# Nanobody variants against a DNA ligase family protein

The starting design is a 121-residue nanobody that sits against a helix of its target, with CDR2 reaching a neighbouring strand. The target is an ATP-dependent DNA ligase family profile domain-containing protein from Pseudomonadota, and the sequence may be one domain of it. Nothing here has been measured: all structures and effects on binding are computed.

Target sequence: MARKKPPVDNGFILFDILYQDGARTSNRKVPTAEIDSYDSEGSIRAFIEGQDRKIAEMSGNPRGPIKSITRSDV

Starting nanobody: QVQLVESGGGSVQAGGSLRLSCAASGVTFSLDVMGWFRQAPGKQREFVAAIDVDLGETYYADSVKGRFTITRDNAKNTMYLQMDSLKPEDTAVYYCNAIRKTDTGRFEHYWGQGTQVTVSS

A model of the two together, with the target as the first chain:
Amino acid sequence: MARKKPPVDNGFILFDILYQDGARTSNRKVPTAEIDSYDSEGSIRAFIEGQDRKIAEMSGNPRGPIKSITRSDV
Amino acid sequence: QVQLVESGGGSVQAGGSLRLSCAASGVTFSLDVMGWFRQAPGKQREFVAAIDVDLGETYYADSVKGRFTITRDNAKNTMYLQMDSLKPEDTAVYYCNAIRKTDTGRFEHYWGQGTQVTVSS
């Protein structure tokens, strides 16, 4: 049975991220095209982790492991 | 091949504003992140701000958050840094940086030549 998709906002969905070290980021954009309806949690996590690696490559501030991902309310 | 050219640097009194530009040319591939670094005399180069090219999400060093704003014009392949409420501590050479993730997963960095920003008391 297909999961109910999160609401769409301009071709992406917003998520709040809690990291295991206690850090938080809000309103993280995940394009709907990057969300696999058969593994939405896994695909969202992978996208956020990939984004974190890209930013850390420039900023020098790597993120630790993600503890939880929750959808930002619309 | 890829060339980044900064402009907009100059001298300003404390409390003033400047807007830096970074124009990218010779780009035959998609860039992933663009950003600004700065280096004051005798100090290590430090990160200032970044913008994700595709999503437009922005990231700032704590020292500039709330005072600096990074934006990008995709049509012109140009990135901007609006610097408000400038302090003498912001005096530095400002460098444009861009990165892309290659097909092998490595990151390539591209750097501009830098533009001087001087903030007087």

Numbering runs sequentially along each chain and follows no antibody scheme. Mutations are always in the binder.

The binder's Val33, Phe37, Phe47, Asn97 and Ile99 gather around target Met58, while its Tyr59 touches target Ile55. Binder Asp32 and Asp52 form salt bridges with target Lys54, and binder His109 hydrogen-bonds to target Glu57.

Variant 1. D54A replaces a CDR2 aspartate that has no steady contact with the target. The predicted binding outlook is neutral. Alanine makes no contact either, so the charge here probably matters little. The starting design is kept.

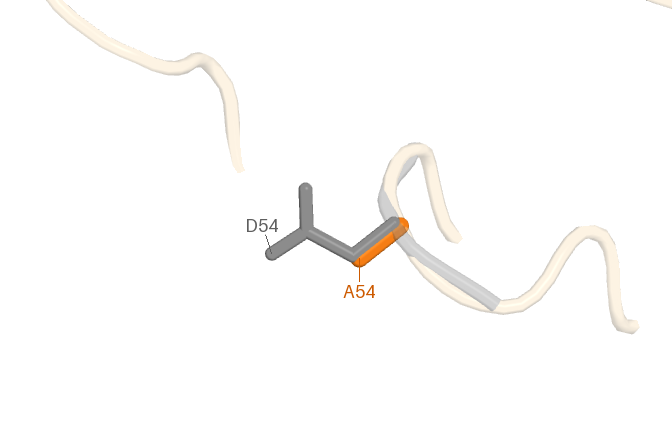
D54A, with no target residue near enough to draw; close-ups show the old side chain in gray, the new one in orange and target residues in blue. Here and below, any dashes link polar atoms that lie close in one sampled model; the text counts only contacts that most of the models share.

Variant 2. E57R reverses the charge of a CDR2 glutamate that hydrogen-bonds to the backbone of target Lys29. After this mutation, predicted affinity is higher. Arginine bonds to the backbone of target Ser26 and Asn27 and lies against target Arg28, while binder Leu55 loses its backbone bond to target Lys29. The long side chain's reach seems to outweigh the nearby like charge. E57R is carried forward.

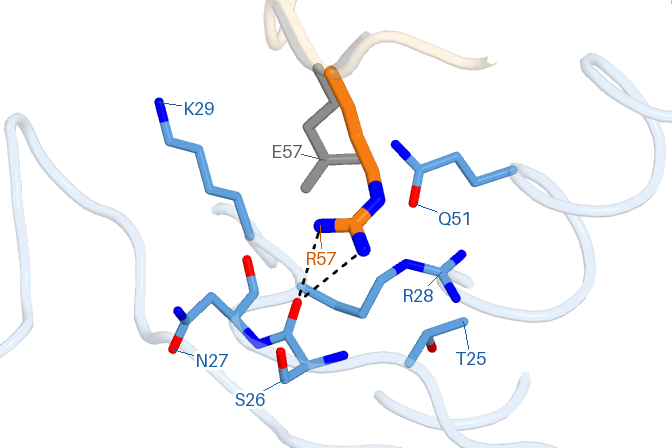
E57R beside target residues Thr25 to Lys29 and Gln51.

Variant 3. R106K exchanges one basic residue for another at a CDR3 position with no lasting target contact. Given this change, the model expects essentially unaltered binding. Lysine keeps the charge and also stays off the target, which probably explains the result. It is not adopted.

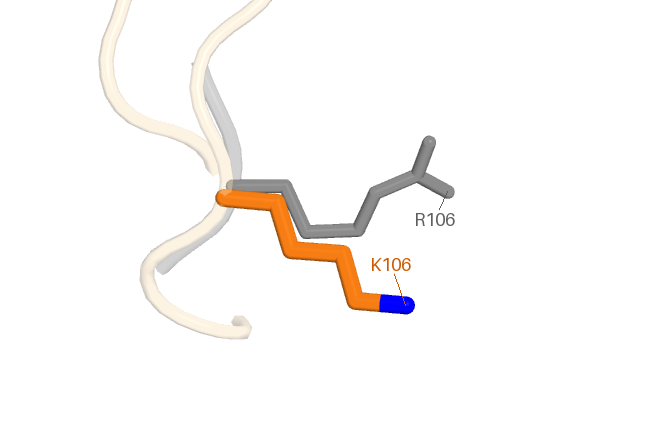
R106K, with no target residue close enough to show.

Variant 4. L55P puts proline in place of a CDR2 leucine that rests against target Phe47. The computed outlook for binding is strongly negative. Proline touches target Lys29 instead, and binder Asp52 loses its hydrogen bond to target Gln51. Proline restricts the backbone and lacks an amide hydrogen, so it may distort the loop. Leucine stays.

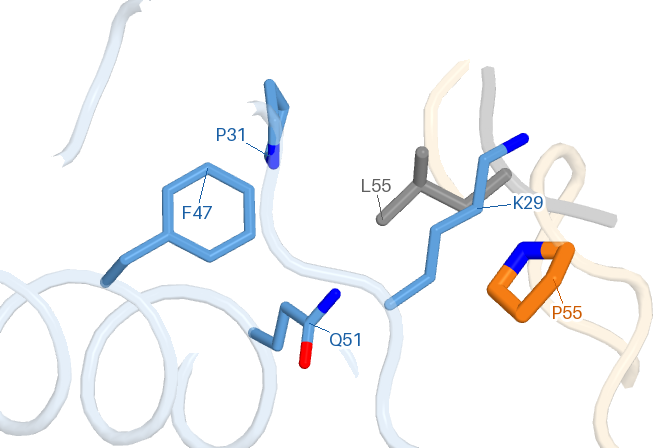
L55P with target Lys29, Pro31, Phe47 and Gln51.

Variant 5. I99N makes a polar residue of the CDR3 isoleucine that contacts target Glu57 and Met58. With this mutation, modelled affinity is lower. Asparagine still touches Met58 and bonds to the backbone of target Lys54, but loses Glu57. The new bond probably does not repay the loss of nonpolar surface, and the variant is dropped.

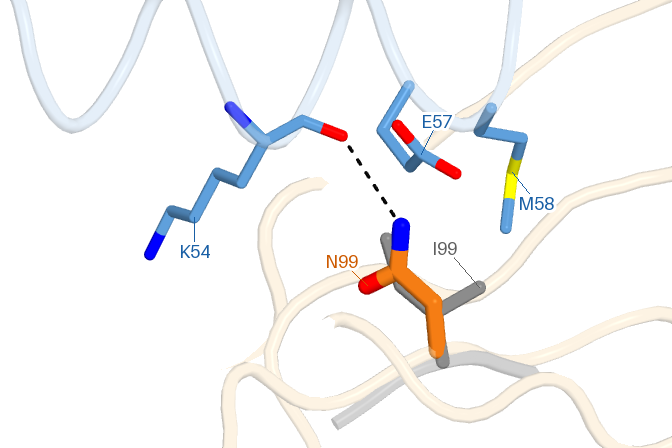
I99N with target Lys54, Glu57 and Met58.

Variant 6. K101E reverses the charge of a CDR3 lysine that sits near the positive target Arg53. Given K101E, the model expects improved binding. Glutamate forms a salt bridge with Arg53 and leans against target Lys54. Turning repulsion into attraction is the likely reason. The best design so far now carries E57R/K101E.

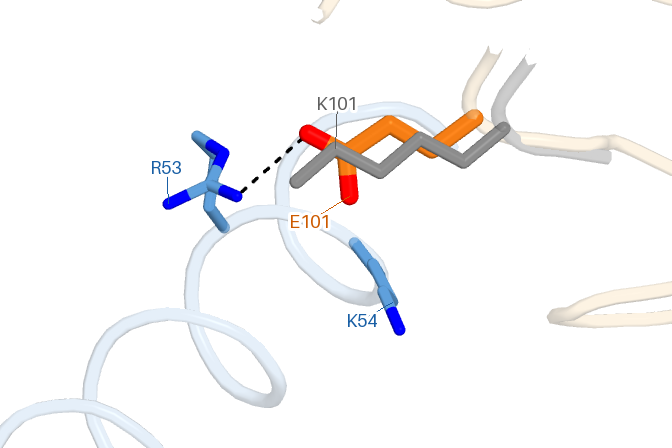
K101E with target Arg53 and Lys54.

Variant 7. F107R replaces the CDR3 phenylalanine that lies across target Arg53, Lys54 and Glu57. The predicted binding outlook is very poor. The model cannot place this variant reliably, so its contacts are unknown. A flat ring can cover the nonpolar stems of these long side chains, whereas arginine may be repelled by the basic ones. Phenylalanine is retained.

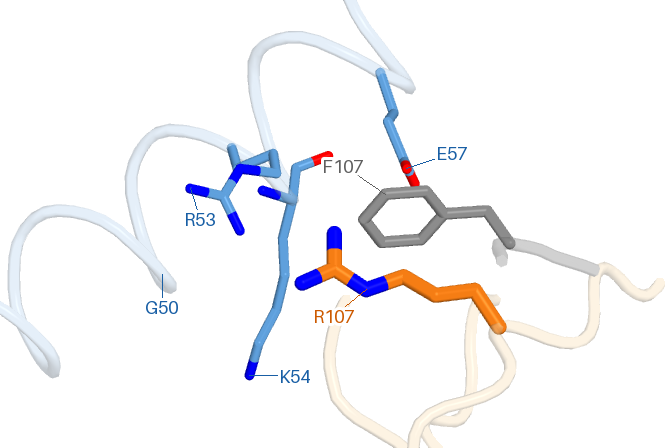
F107R with target Gly50, Arg53, Lys54 and Glu57.

Variant 8. V33I enlarges the CDR1 valine that touches target Lys54, Ile55 and Met58. After this mutation, predicted affinity is about the same. Isoleucine keeps Lys54 and Met58 but no longer meets Ile55. The extra carbon appears to bring no net gain in fit, so valine is kept.

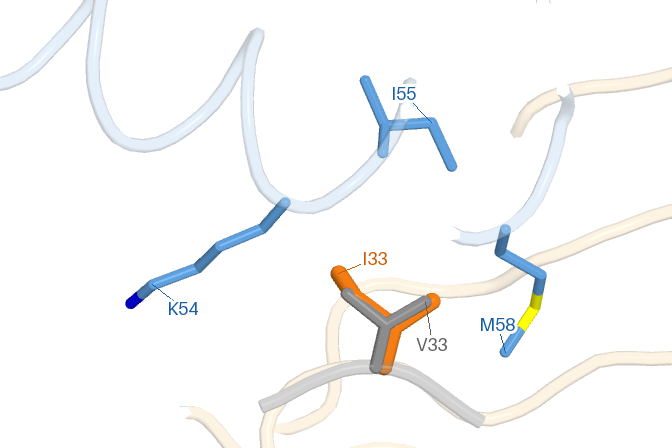
V33I with target Lys54, Ile55 and Met58.

Variant 9. Y59G/N97D/F107I alters binder Tyr59, which contacts target Ile55; binder Asn97, which contacts target Met58; and binder Phe107, which covers target Arg53, Lys54 and Glu57. Given these mutations, the model expects greatly diminished binding. It finds no dependable arrangement for the complex. Removing aromatic rings and putting a charge beside methionine could each hurt, but their effects cannot be separated. None is kept.

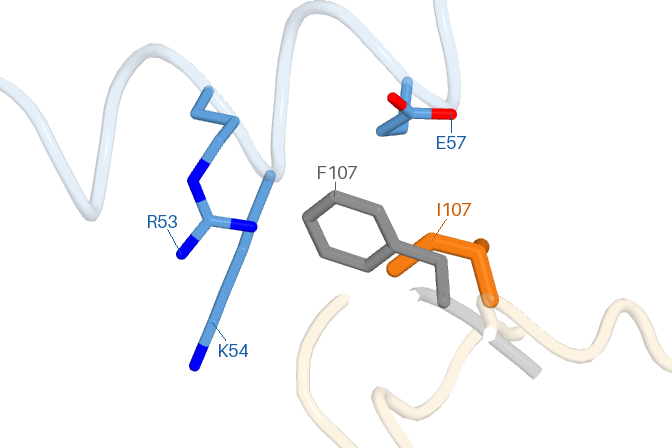
The F107I mutation of this variant, with target Arg53, Lys54 and Glu57.

Variant 10. L55V/I99V/F107H changes binder Leu55, now against target Phe12 and Phe47; binder Ile99, against target Glu57 and Met58; and binder Phe107, against target Arg53, Lys54 and Glu57. The computed outlook is sharply negative. Val55 keeps its partners and adds target Lys29 and Pro31, but Val99 only grazes the helix and His107 retains just target Glu57. Among other shifts, the salt bridge from binder Glu101 to target Arg53 disappears. Looser CDR3 packing is a plausible cause, though no mutation is isolated. The set is discarded.

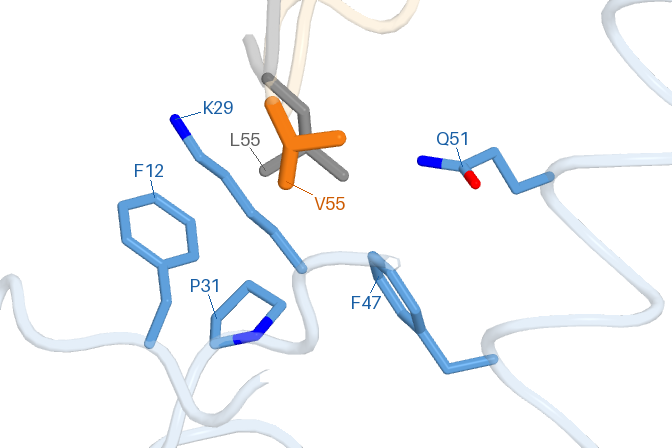
The L55V mutation of this variant, with target Phe12, Lys29, Pro31, Phe47 and Gln51.

Variant 11. R57N shortens the binder arginine that bonds to the backbone of target Ser26 and lies along target Arg28. After this mutation, predicted affinity is lower. Asparagine touches target Lys29 and bonds to its backbone and to target Gln51. These contacts apparently do not replace the longer reach to Ser26 and Arg28, so arginine stays.

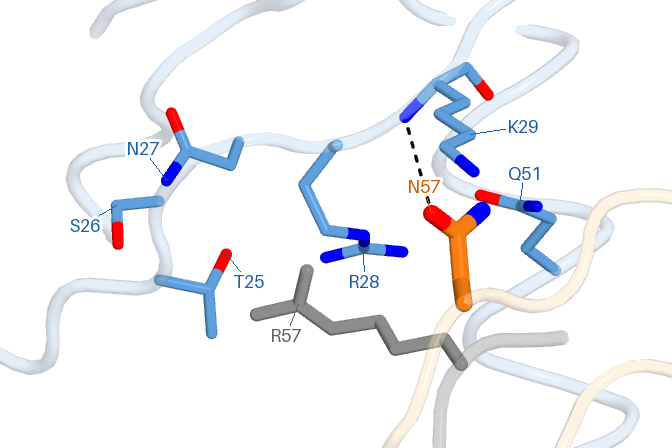
R57N beside target residues Thr25 to Lys29 and Gln51.

Variant 12. R57E restores the original glutamate in place of that same arginine, which contacts target Ser26 and Arg28. Given R57E, the model expects diminished binding. Glutamate returns to its bond with the backbone of target Lys29 and forms no salt bridge with Arg28. As in variant 2, reach seems to count for more than charge here. Arginine is retained.

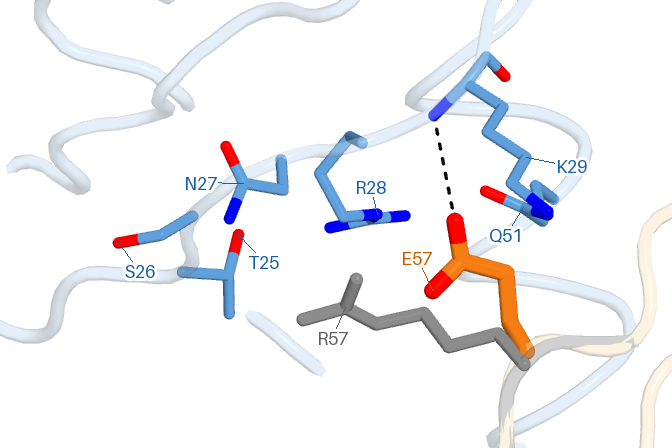
R57E beside target residues Thr25 to Lys29 and Gln51.

Variant 13. D52I puts a nonpolar side chain where a CDR2 aspartate hydrogen-bonds to target Gln51. The modelled binding outlook is neutral. Isoleucine only brushes Gln51, which suggests that neither the bond nor the charge is essential. The best design so far is unchanged.

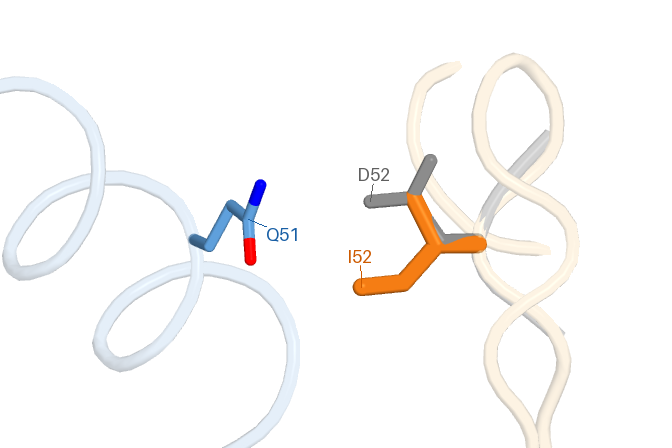
D52I with target Gln51.

Variant 14. L55T replaces the binder leucine against target Phe12 and Phe47 with a smaller, polar residue. After this mutation, predicted affinity is much the same. Threonine touches target Lys29 and Phe47 and bonds to target Gln51. Binder Asp52 loses its own bond to Gln51, and binder Arg57 loses its bond to target Ser26, shifting toward target Gln51 and Arg63. Gains and losses may cancel. Leucine is kept.

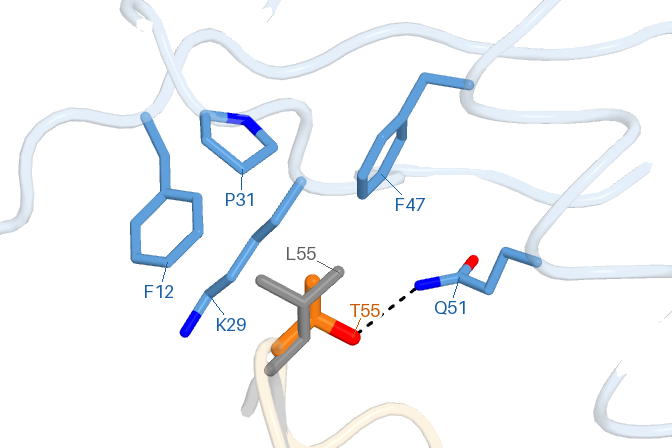
L55T with target Phe12, Lys29, Pro31, Phe47 and Gln51.

Variant 15. V33L/D52N/D103S changes binder Val33, which touches target Lys54, Ile55 and Met58; binder Asp52, which bonds to target Gln51; and binder Asp103, which has no steady target contact. Given these mutations, the model expects improved binding. Leu33 and Asn52 keep the same partners, Ser103 stays off the target, and binder Leu55 gains contact with target Gln51. The fit may be snugger, but the contacts do not reveal which mutation helps. All three are carried forward.

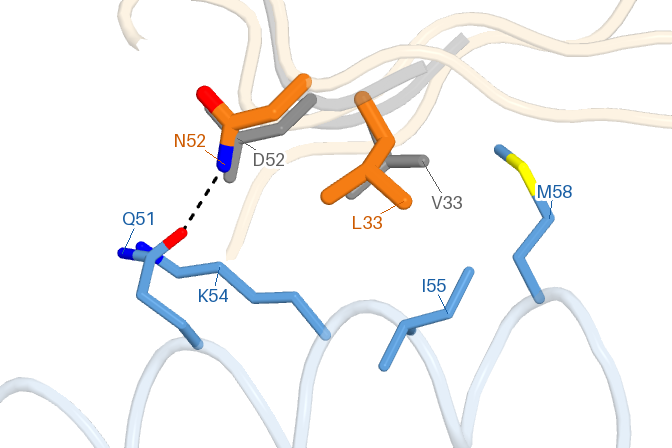
V33L/D52N with target Gln51, Lys54, Ile55 and Met58.

Variant 16. T104S removes a methyl group from a CDR3 threonine with no consistent target contact. The predicted binding outlook is neutral. Serine does not engage the target either, so there is probably little to gain or lose. Threonine stays.

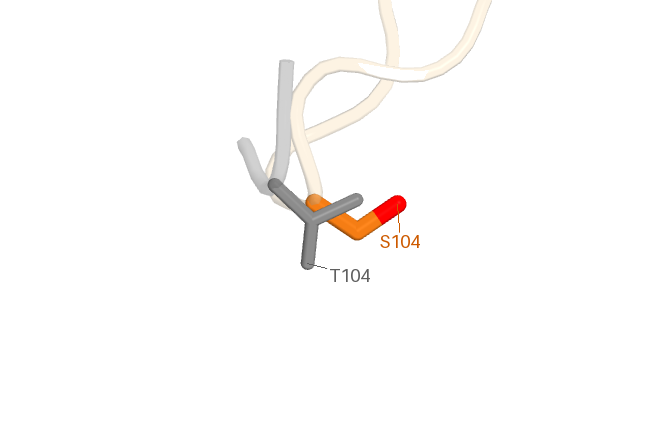
T104S, with no target residue near enough to draw.

The best design overall is variant 15, which carries V33L/D52N/E57R/K101E/D103S. It is predicted to bind far better than the starting design, and its interface is modelled with confidence.

Final nanobody: QVQLVESGGGSVQAGGSLRLSCAASGVTFSLDLMGWFRQAPGKQREFVAAINVDLGRTYYADSVKGRFTITRDNAKNTMYLQMDSLKPEDTAVYYCNAIRETSTGRFEHYWGQGTQVTVSS

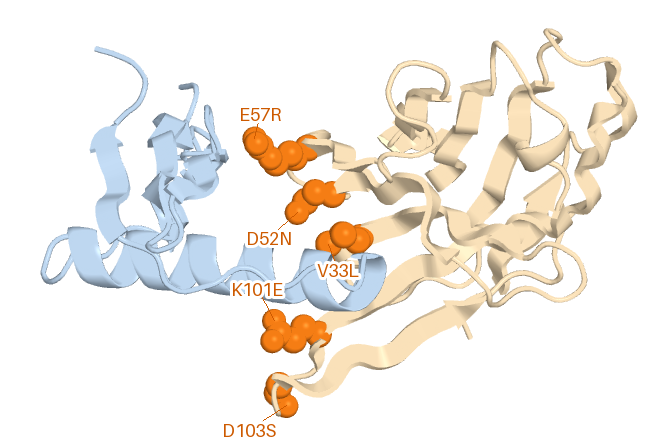
The final complex, with the target in pale blue, the binder in pale orange and side chains that differ from the start as orange spheres.

Against this target, the predictions favor nonpolar cover for the helix around target Ile55 and Met58, supplied by binder Leu33, Phe37, Phe47, Tyr59 and Ile99. They also favor phenylalanine at binder position 107, across target Arg53, Lys54 and Glu57. Every variant that replaces Ile99 or Phe107 fares worse, although only I99N and F107R test these positions alone.

Around that patch, the favored design pairs acidic residues with the helix's positive charges: binder Glu101 with target Arg53, and binder Asp32 with target Lys54. Binder His109 bonds to target Glu57. At binder position 57, the predictions prefer arginine, which reaches target Ser26 and Arg28, over glutamate or asparagine.

Binder position 52 appears tolerant, and position 55 accepts leucine or threonine. Single changes away from the interface, at binder positions 54, 104 and 106, make little predicted difference. The predictions argue against proline at binder position 55, asparagine at 99, and a positive charge at 101 or 107.